# Exploring a nanobody interface with a bacterial family 28 glycosyl transferase

The target was a bacterial protein of glycosyl transferase family 28, possibly a single domain of it: MIFVTVGTQLAFDRLIEAVDVWAGNNPGETVFAQIGPGQYKPKNCTFADFVPPDKANELIRTADLIISHAGMGSILTALKYQKPILVLPRKASLGEHRNEHQLATAKWLGRKPGVFVADEANDIATILSSRSQLKSGDGISEYAQPAFTDRLKDCIDLA

The starting binder was a nanobody (VHH): EVQLVESGGGLVQAGGSLRLFCAASGFTLGYAPVAWLRQAPGKRREWVALIIGESNTEYADSVKDRFTISRDNAKNTVSLQMNSLKPEDTAIYFCARIQDFRVDLWGQGTQVTVSS

Predicted starting complex, target first:
């Protein structure tokens, strides 16, 4: 089973549509999507607008693959549960976010084993065509490198 | 209706302990980074503790070895255990979610008052 999530606050129809099209061409795959406030309703996936936290954690623990926006929380949760995660960063240039901070998140965390980054929505199907190669890492480098931890402290100090 | 709500504040004697809770509603906290900050009267808001994932924690020097941040994903909460409290710890305590290198969600705060 593949779990797809855009989080709960912002629509991400570009991601949901790309996965839905792929699922239509791969009917043997079971896909469940949390679409948030999105307006695109997938035709080839089951979905919900919002999944309660205990169910979301269960879906992540039992999924074979996570497909997500490039949110820091989603990536760190997938790494914790040793799940491969494919991310598409939201782009401010497309009105999906106020800024390009998800590109920074993808840059920092996309180097971790088990994290796979799509630069564009049409890369999703290409990456999924080699799905057997999407392996989790060893999991718990929860030890953020000092540079990453320092970057987080800097953003807290500026708040 | 995405929000963080702090609780557990109150009045305590010096040397005592309190446990603060930060409950997330309307979203799944997961292993997103969460910080505790505090603001004492007449001072700037300063960070106190940070948790990244389950066990990667950082503390300000002033609270190190006295405070412990932890998360409970079954309850969708982050907590701050505060031991050996001092009058200098008197402040409003806030929890904050960090998303994509920004604090993007704040709680309303809970008052902690440590009497001598």
């Amino acid at each position: 089973m593949i779990f797809v999530t855009v989080g709960t606050q912002l629509a991400f129809d570009r991601l949901i549509e790309a996965v839905d099209v792929w699922a239509g061409n791969n009917p043997g795959e079971t896909v469940f999507a949390q679409i948030g406030p999105g307006q695109y309703k997938p035709k080839n996936c089951t979905f919900a607008d919002f999944v309660p936290p205990d169910k979301a954690n269960e879906l992540i623990r039992t999924a074979d693959l996570i497909i997500s926006h490039a949110g820091m929380g989603s990536i760190l949760t997938a790494l914790k549960y040793q799940k491969p995660i494919l991310v598409l960063p939201r782009k401010a240039s497309l009105g999906e976010h106020r800024n390009e901070h998800q590109l920074a998140t993808a840059k920092w965390l996309g180097r971790k084993p088990g994290v796979f980054v799509a630069d564009e929505a049409n890369d999703i199907a290409t990456i999924l065509s080699s799905r057997s190669q999407l392996k989790s890492g060893d999991g718990i480098s929860e030890y953020a490198q000092p540079a990453f931890t320092d970057r987080l402290k800097d953003c807290i100090d500026l708040a | 209706e995405v929000q963080l709500v702090e609780s557990g504040g109150g009045l305590v004697q010096a040397g005592g302990s309190l446990r603060l809770f930060c409950a997330a509603s309307g979203f799944t906290l997961g292993y997103a980074p969460v910080a505790w900050l505090r603001q004492a009267p007449g001072k700037r808001r300063e960070w106190v503790a940070l948790i990244i994932g389950e066990s990667n924690t950082e503390y300000a020097d002033s609270v190190k070895d006295r405070f412990t941040i932890s998360r409970d994903n079954a309850k969708n909460t982050v907590s701050l255990q505060m031991n050996s409290l001092k009058p200098e710890d008197t402040a409003i305590y806030f929890c904050a979610r960090i998303q994509d290198f920004r604090v993007d969600l704040w709680g309303q705060g809970t008052q902690v008052t440590v009497s001598s």

All structures and binding outcomes here were predicted by computer rather than measured. Residues are numbered sequentially along each chain, without an antibody numbering scheme.

The site was mostly helical. The binder's first recognition loop, CDR1, lay across target Pro53, Ala56, Leu76, Thr77, Lys80 and Tyr81. CDR2 and nearby framework residues met the target's Thr149 to Ile156 stretch, while CDR3 reached target Met72, His101, Trp108 and Phe148. Each mutant was built on, and compared with, the best design so far, called the template.

## T28I, G30S, A32D and E54Q

Together, T28I, G30S, A32D and E54Q gave a poorer predicted binder, and the starting design remained the template. The mutant could not be placed reliably on the target. It had given up the charge with which binder Glu54 bridged to target Lys80, and it put a new charge at position 32, where alanine had grazed target Gly73. Either could have hurt, as could the other two substitutions.

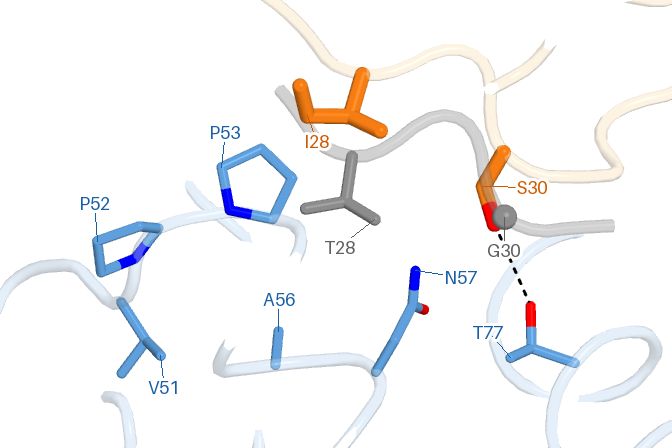
T28I and G30S near target Pro53, Ala56, Asn57 and Thr77, with old side chains in gray, new ones in orange and target residues in blue. Throughout, dashed lines are the polar contacts of just the one model drawn; a bond that most other predictions lack is treated as absent in the text.

## Y31A and P33Q

With Y31A and P33Q, the modelled interaction got far weaker, and no dependable pose emerged. Binder Tyr31 had rested against target Leu76, Thr77, Lys80 and Tyr81, and binder Pro33 against target Met72, Leu76 and Leu152. Removing the large ring while bringing a polar amide to a greasy patch probably undermined CDR1's fit.

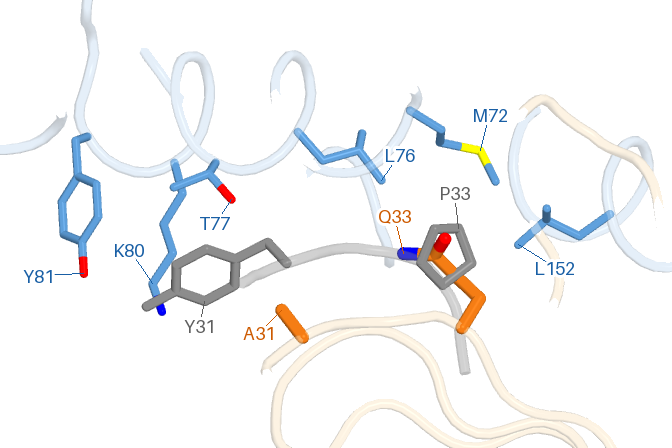
Y31A and P33Q beside target Met72, Leu76, Thr77, Lys80, Tyr81 and Leu152.

## T28Y

The single substitution T28Y produced a far better predicted binder, which became the template. Threonine had reached only target Pro53 and Ala56. Tyrosine kept both, extended to target Asn57, Ile60 and Thr77, and hydrogen-bonded to Asn57. The larger side chain apparently covered unused surface, outweighing the loss of packing between binder Glu58 and target Lys153.

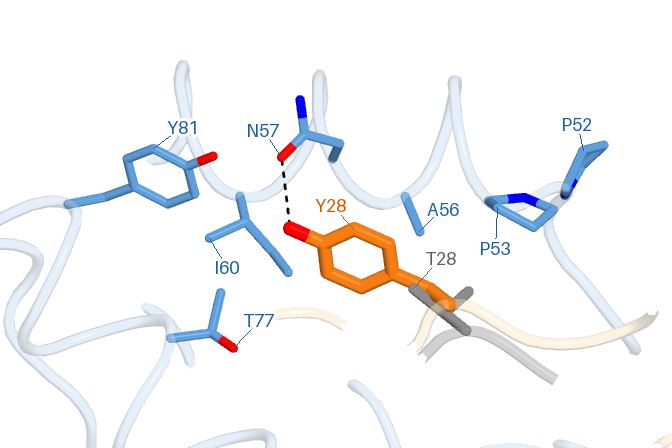
T28Y with target Pro53, Ala56, Asn57, Ile60 and Thr77.

## Y28T, Q99W, R102E and D104T

The mutant carrying Y28T, Q99W, R102E and D104T was far inferior by the score, and its placement was uncertain. Undoing the tyrosine at 28 likely explains part of that. Tryptophan may also have been too bulky where binder Gln99 had nestled against target Gly71 and hydrogen-bonded to the Gly73 backbone. Binder Arg102 and Asp104 had made only glancing contacts.

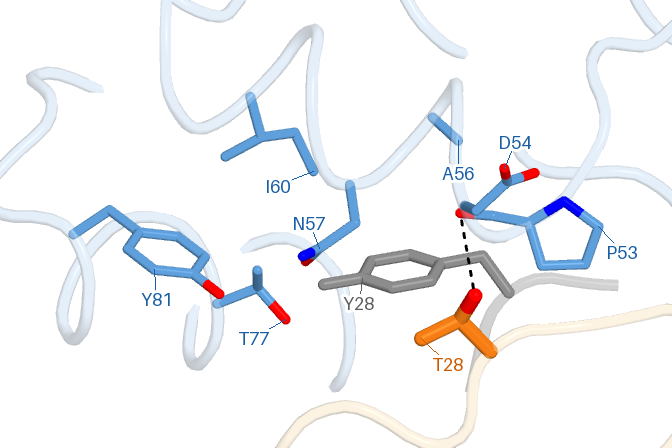
Y28T with target Pro53, Ala56, Asn57, Ile60 and Thr77.

## F101Y on the Tyr28 template

F101Y weakened the modelled interaction and was not kept. Binder Phe101 had sat among target Met72, Ala104, Trp108, Phe148, Arg151 and Leu152. Tyrosine held all of these except Trp108, while binder Glu58 regained its packing against target Lys153. The added hydroxyl was plausibly a poor match for this largely nonpolar pocket.

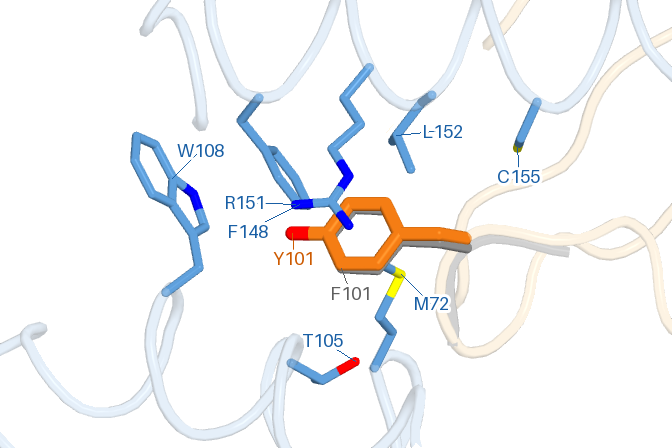
F101Y among target Met72, Trp108, Phe148, Arg151 and Leu152.

## G26Y and R102E

Pairing G26Y with R102E gave a better predicted binder, and both were carried forward. Binder Arg102 had only brushed the target, and in the starting design it lay near the like charge of target Arg98. Glutamate formed a salt bridge with that arginine and hydrogen bonds to target Asn99 and His101. Position 26 had no consistent contact before or after. The contacts therefore suggest the charge reversal helped, although neither substitution was tested alone.

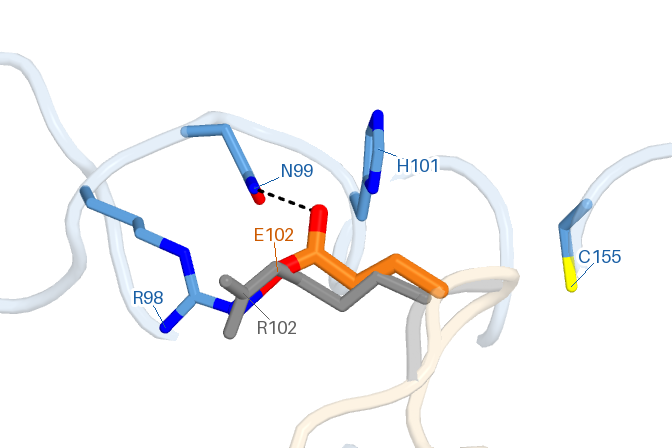
R102E beside target Arg98, Asn99 and His101.

## P33Q, L50M, I52L and D100G

The modelled interaction became much weaker with P33Q, L50M, I52L and D100G, leaving no trustworthy pose. Binder Asp100 had hydrogen-bonded to target Gln102, Thr105 and the Met72 backbone, and glycine has no side chain to do that. The other substitutions altered residues lying against a nonpolar surface that included target Leu152 and Ile156, so the damage may have had several sources.

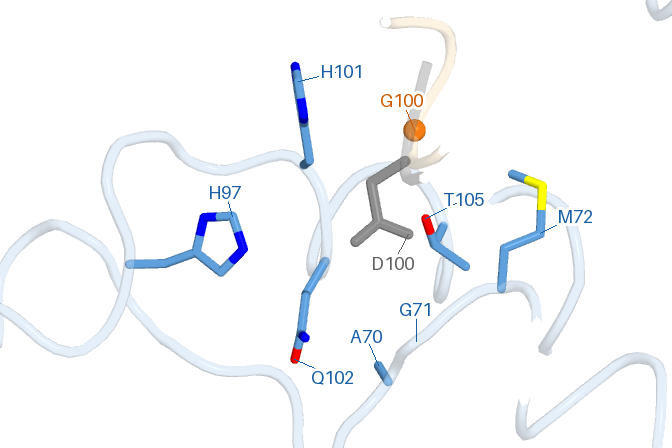
D100G near target Met72, His101, Gln102 and Thr105.

## Y28L, Y31F, N56M and D100L

Combining Y28L, Y31F, N56M and D100L made a mutant that was superior by the score, and it took over as the template.

The largest rearrangement was in CDR3. Binder Leu100 traded aspartate's polar network for the pocket lined by target Met72, Thr105, Trp108, Phe148 and Arg151, and its backbone hydrogen-bonded to Arg151. Binder Phe101, which had occupied much of that pocket, now lay against target His101, Ala104 and Arg151. Binder Gln99 lost its contacts with target Gly71 and Gly73.

In CDR1, Leu28 kept target Pro53, Ala56 and Asn57 but lost Ile60 and the hydrogen bond. Phe31 kept its target partners except Leu76, and the Tyr26 backbone gained a hydrogen bond to target Thr8. Binder position 56 switched from target Ala144 to Thr149, while binder Ile52 and Ile98 picked up target Phe148 and Leu152, respectively. Better hydrophobic packing is a reasonable explanation, but no one substitution can be credited.

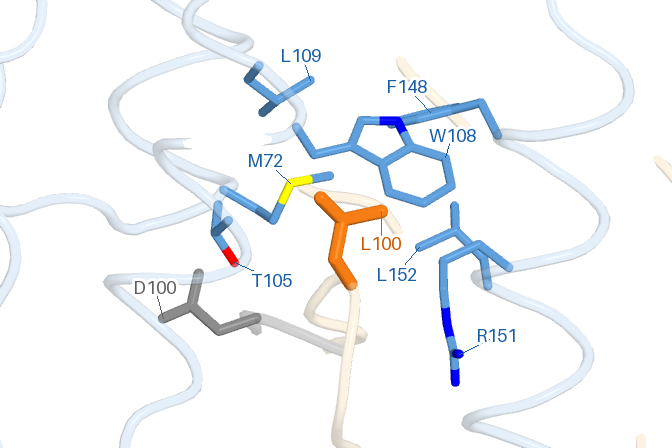
D100L among target Met72, Thr105, Trp108, Phe148 and Arg151.

## F101Y on the Leu100 template

On this template, F101Y left the modelled interaction about the same, and phenylalanine stayed. Both rings touched target His101, Ala104 and Arg151, and in the mutant binder Glu102 recovered a salt bridge to target Arg98 that the template lacked. The hydroxyl was probably easier to accommodate now that the ring had moved out of the nonpolar pocket.

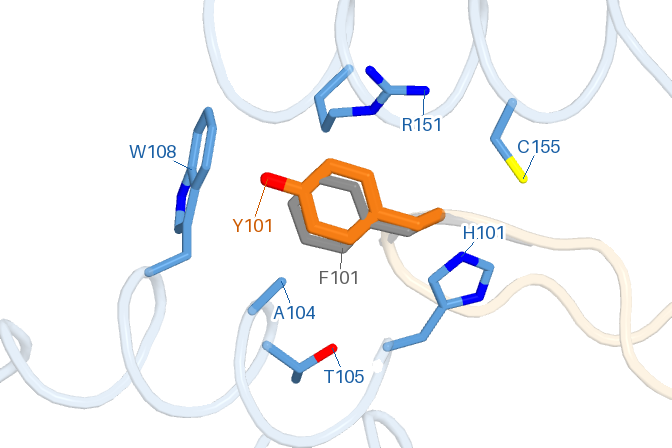
F101Y beside target His101, Ala104, Trp108 and Arg151.

## Y26I, L28M, F31Q and F101Q

Y26I, L28M, F31Q and F101Q yielded a far poorer predicted binder. Ile26 lost tyrosine's contacts with target Thr8 and Phe50. Gln101 hydrogen-bonded to target His101 but let go of Arg151, as did the backbone of binder Leu100. Met28 and Gln31 actually touched more target residues than their predecessors, so the contacts explain the result only in part. Flexible or smaller side chains may have been poor replacements for three aromatic rings.

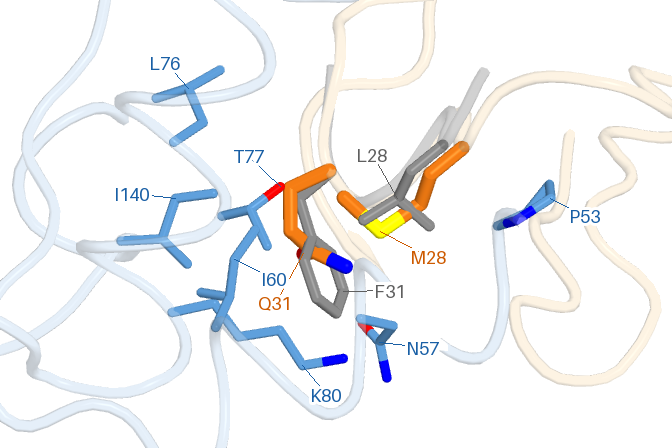
F31Q and L28M with target Pro53, Asn57, Ile60, Leu76, Thr77, Lys80 and Ile140.

## Y26S, F31M, S55I and E58F

By the score, the mutant with Y26S, F31M, S55I and E58F was greatly inferior, and it had no reliable pose. It removed the rings that had met target Phe50 and Tyr81, along with the salt bridge from binder Glu58 to target Lys153. Any of these losses could have mattered. Binder Ser55 had made no lasting contact.

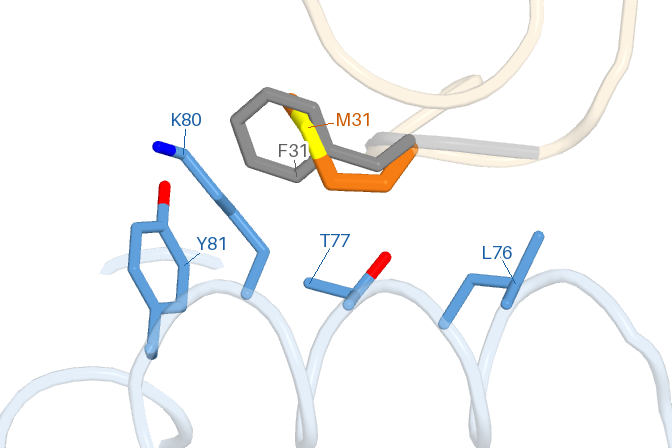
F31M, laid onto the template's pose, near target Leu76, Thr77, Lys80 and Tyr81.

## Y26G, L28T, L100D and E102K

Y26G, L28T, L100D and E102K sharply weakened the modelled interaction and left the binding geometry unresolved. The first three restored starting residues, removing bulk from CDR1 and the leucine from the pocket. E102K replaced a hydrogen-bond partner of target Asn99 with a positive charge, which nearby target Arg98 may have repelled.

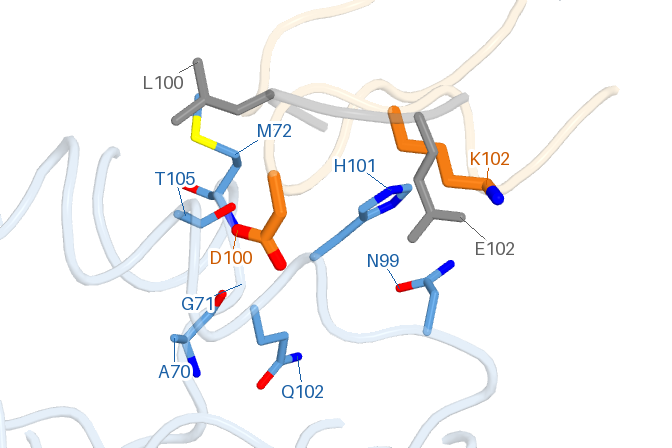
L100D and E102K, overlaid on the template's pose, with target Met72, Asn99, His101, Gln102 and Thr105.

## Y26D, I52D, L100S and E102R

From Y26D, I52D, L100S and E102R came a much poorer predicted binder that could not be confidently positioned. Binder Ile52 had lain against target Phe148, Thr149 and Leu152, a setting likely to disfavor aspartate. Serine offered the pocket little of leucine's nonpolar bulk, position 26 lost its ring, and position 102 again turned positive.

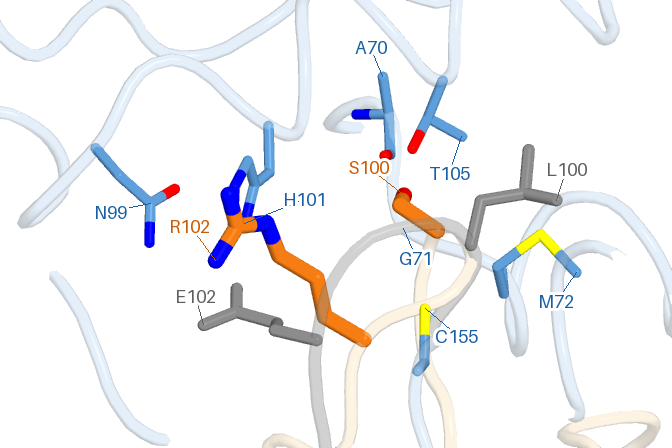
L100S and E102R, placed on the template's pose, near target Met72, Asn99, His101 and Thr105.

## Y26G, L28T, M56N and L100D

The reversions Y26G, L28T, M56N and L100D made the modelled interaction far weaker. Gly26 and Asn56 only skimmed the target, and Thr28 fell short of target Asn57. Asp100 rebuilt most of its old hydrogen bonds, and binder Phe101 returned to target Met72 and Phe148. Binder Ile52 and Ile98 lost target Phe148 and Leu152, respectively. The restored polar network evidently did not make up for the combined losses.

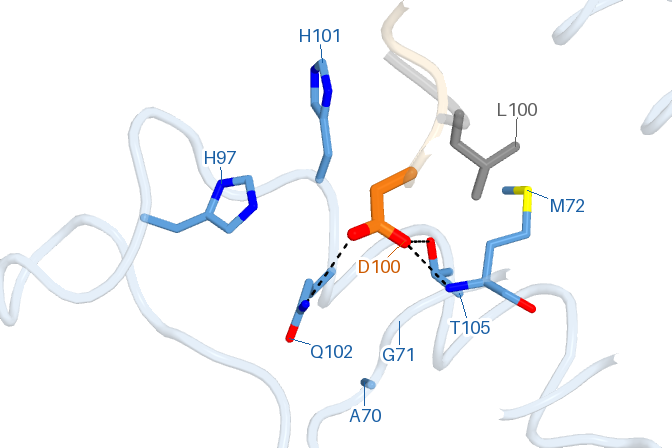
L100D, with the template laid onto the mutant's pose, near target Met72, His101, Gln102 and Thr105.

## A32P

A32P alone gave a far poorer predicted binder, with no credible pose. Binder Ala32 had made only faint contact with target Gly73 and Thr77, so lost contacts do not explain the drop. Proline restricts the backbone and removes its amide hydrogen, and may have distorted the loop between binder Phe31 and Pro33.

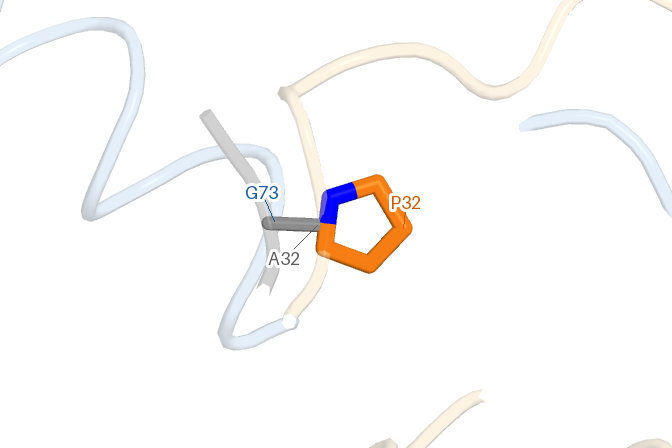
A32P next to target Gly73.

## L28V and I98R

With L28V and I98R, the mutant was far inferior by the score, and the template stood. The shorter valine lost target Asn57. Binder Ile98 had fitted against target Leu152 and Ile156, whereas arginine made only marginal contacts. Binder Ala35 and Val103 also parted from target Ile156 and Ala159, respectively. A long, charged side chain probably disrupted this nonpolar face, despite new contacts from binder Leu100 to target Leu152 and from binder Glu102 to target Arg98.

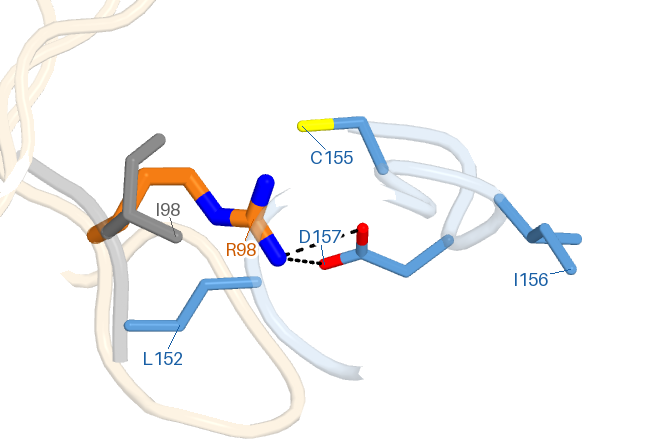
I98R beside target Leu152, Cys155, Ile156 and Asp157.

## The final design and what the target favors

The best design overall carried G26Y, T28L, Y31F, N56M, D100L and R102E. It was a far better predicted binder than the start, with a confidently modelled interface.

Its sequence was: EVQLVESGGGLVQAGGSLRLFCAASYFLLGFAPVAWLRQAPGKRREWVALIIGESMTEYADSVKDRFTISRDNAKNTVSLQMNSLKPEDTAIYFCARIQLFEVDLWGQGTQVTVSS

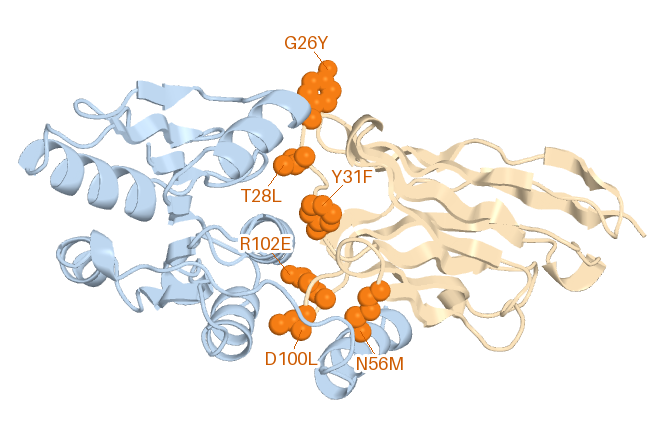
The final complex, with the target in pale blue, the binder in pale orange and side chains that differ from the start as orange spheres.

The predictions favor broad nonpolar coverage of this target's helices. In the best design, binder Leu100 filled the pocket around target Met72, Trp108 and Phe148, while binder Pro33, Ile52 and Ile98 met target Leu152, and Met56 met target Thr149. Framework residues helped cover target Ile156. Binder position 101 suited phenylalanine, with tyrosine matching it only once the ring had left the pocket.

In CDR1, they favor a side chain at 28 that reaches target Asn57, such as tyrosine or leucine. T28Y was the only gain traced to a single substitution. Aromatic rings at 26 and 31, facing target Phe50 and Tyr81, also appear useful. So do glutamates at binder 54, 58 and 102, near target Lys80, Lys153 and Arg98, though the evidence for both the rings and the acids came from combined substitutions.

The predictions argue most directly against proline at binder position 32. More tentatively, they disfavor a positive charge at 102 and polar or charged replacements for the nonpolar side chains at 33, 52, 98 and 100.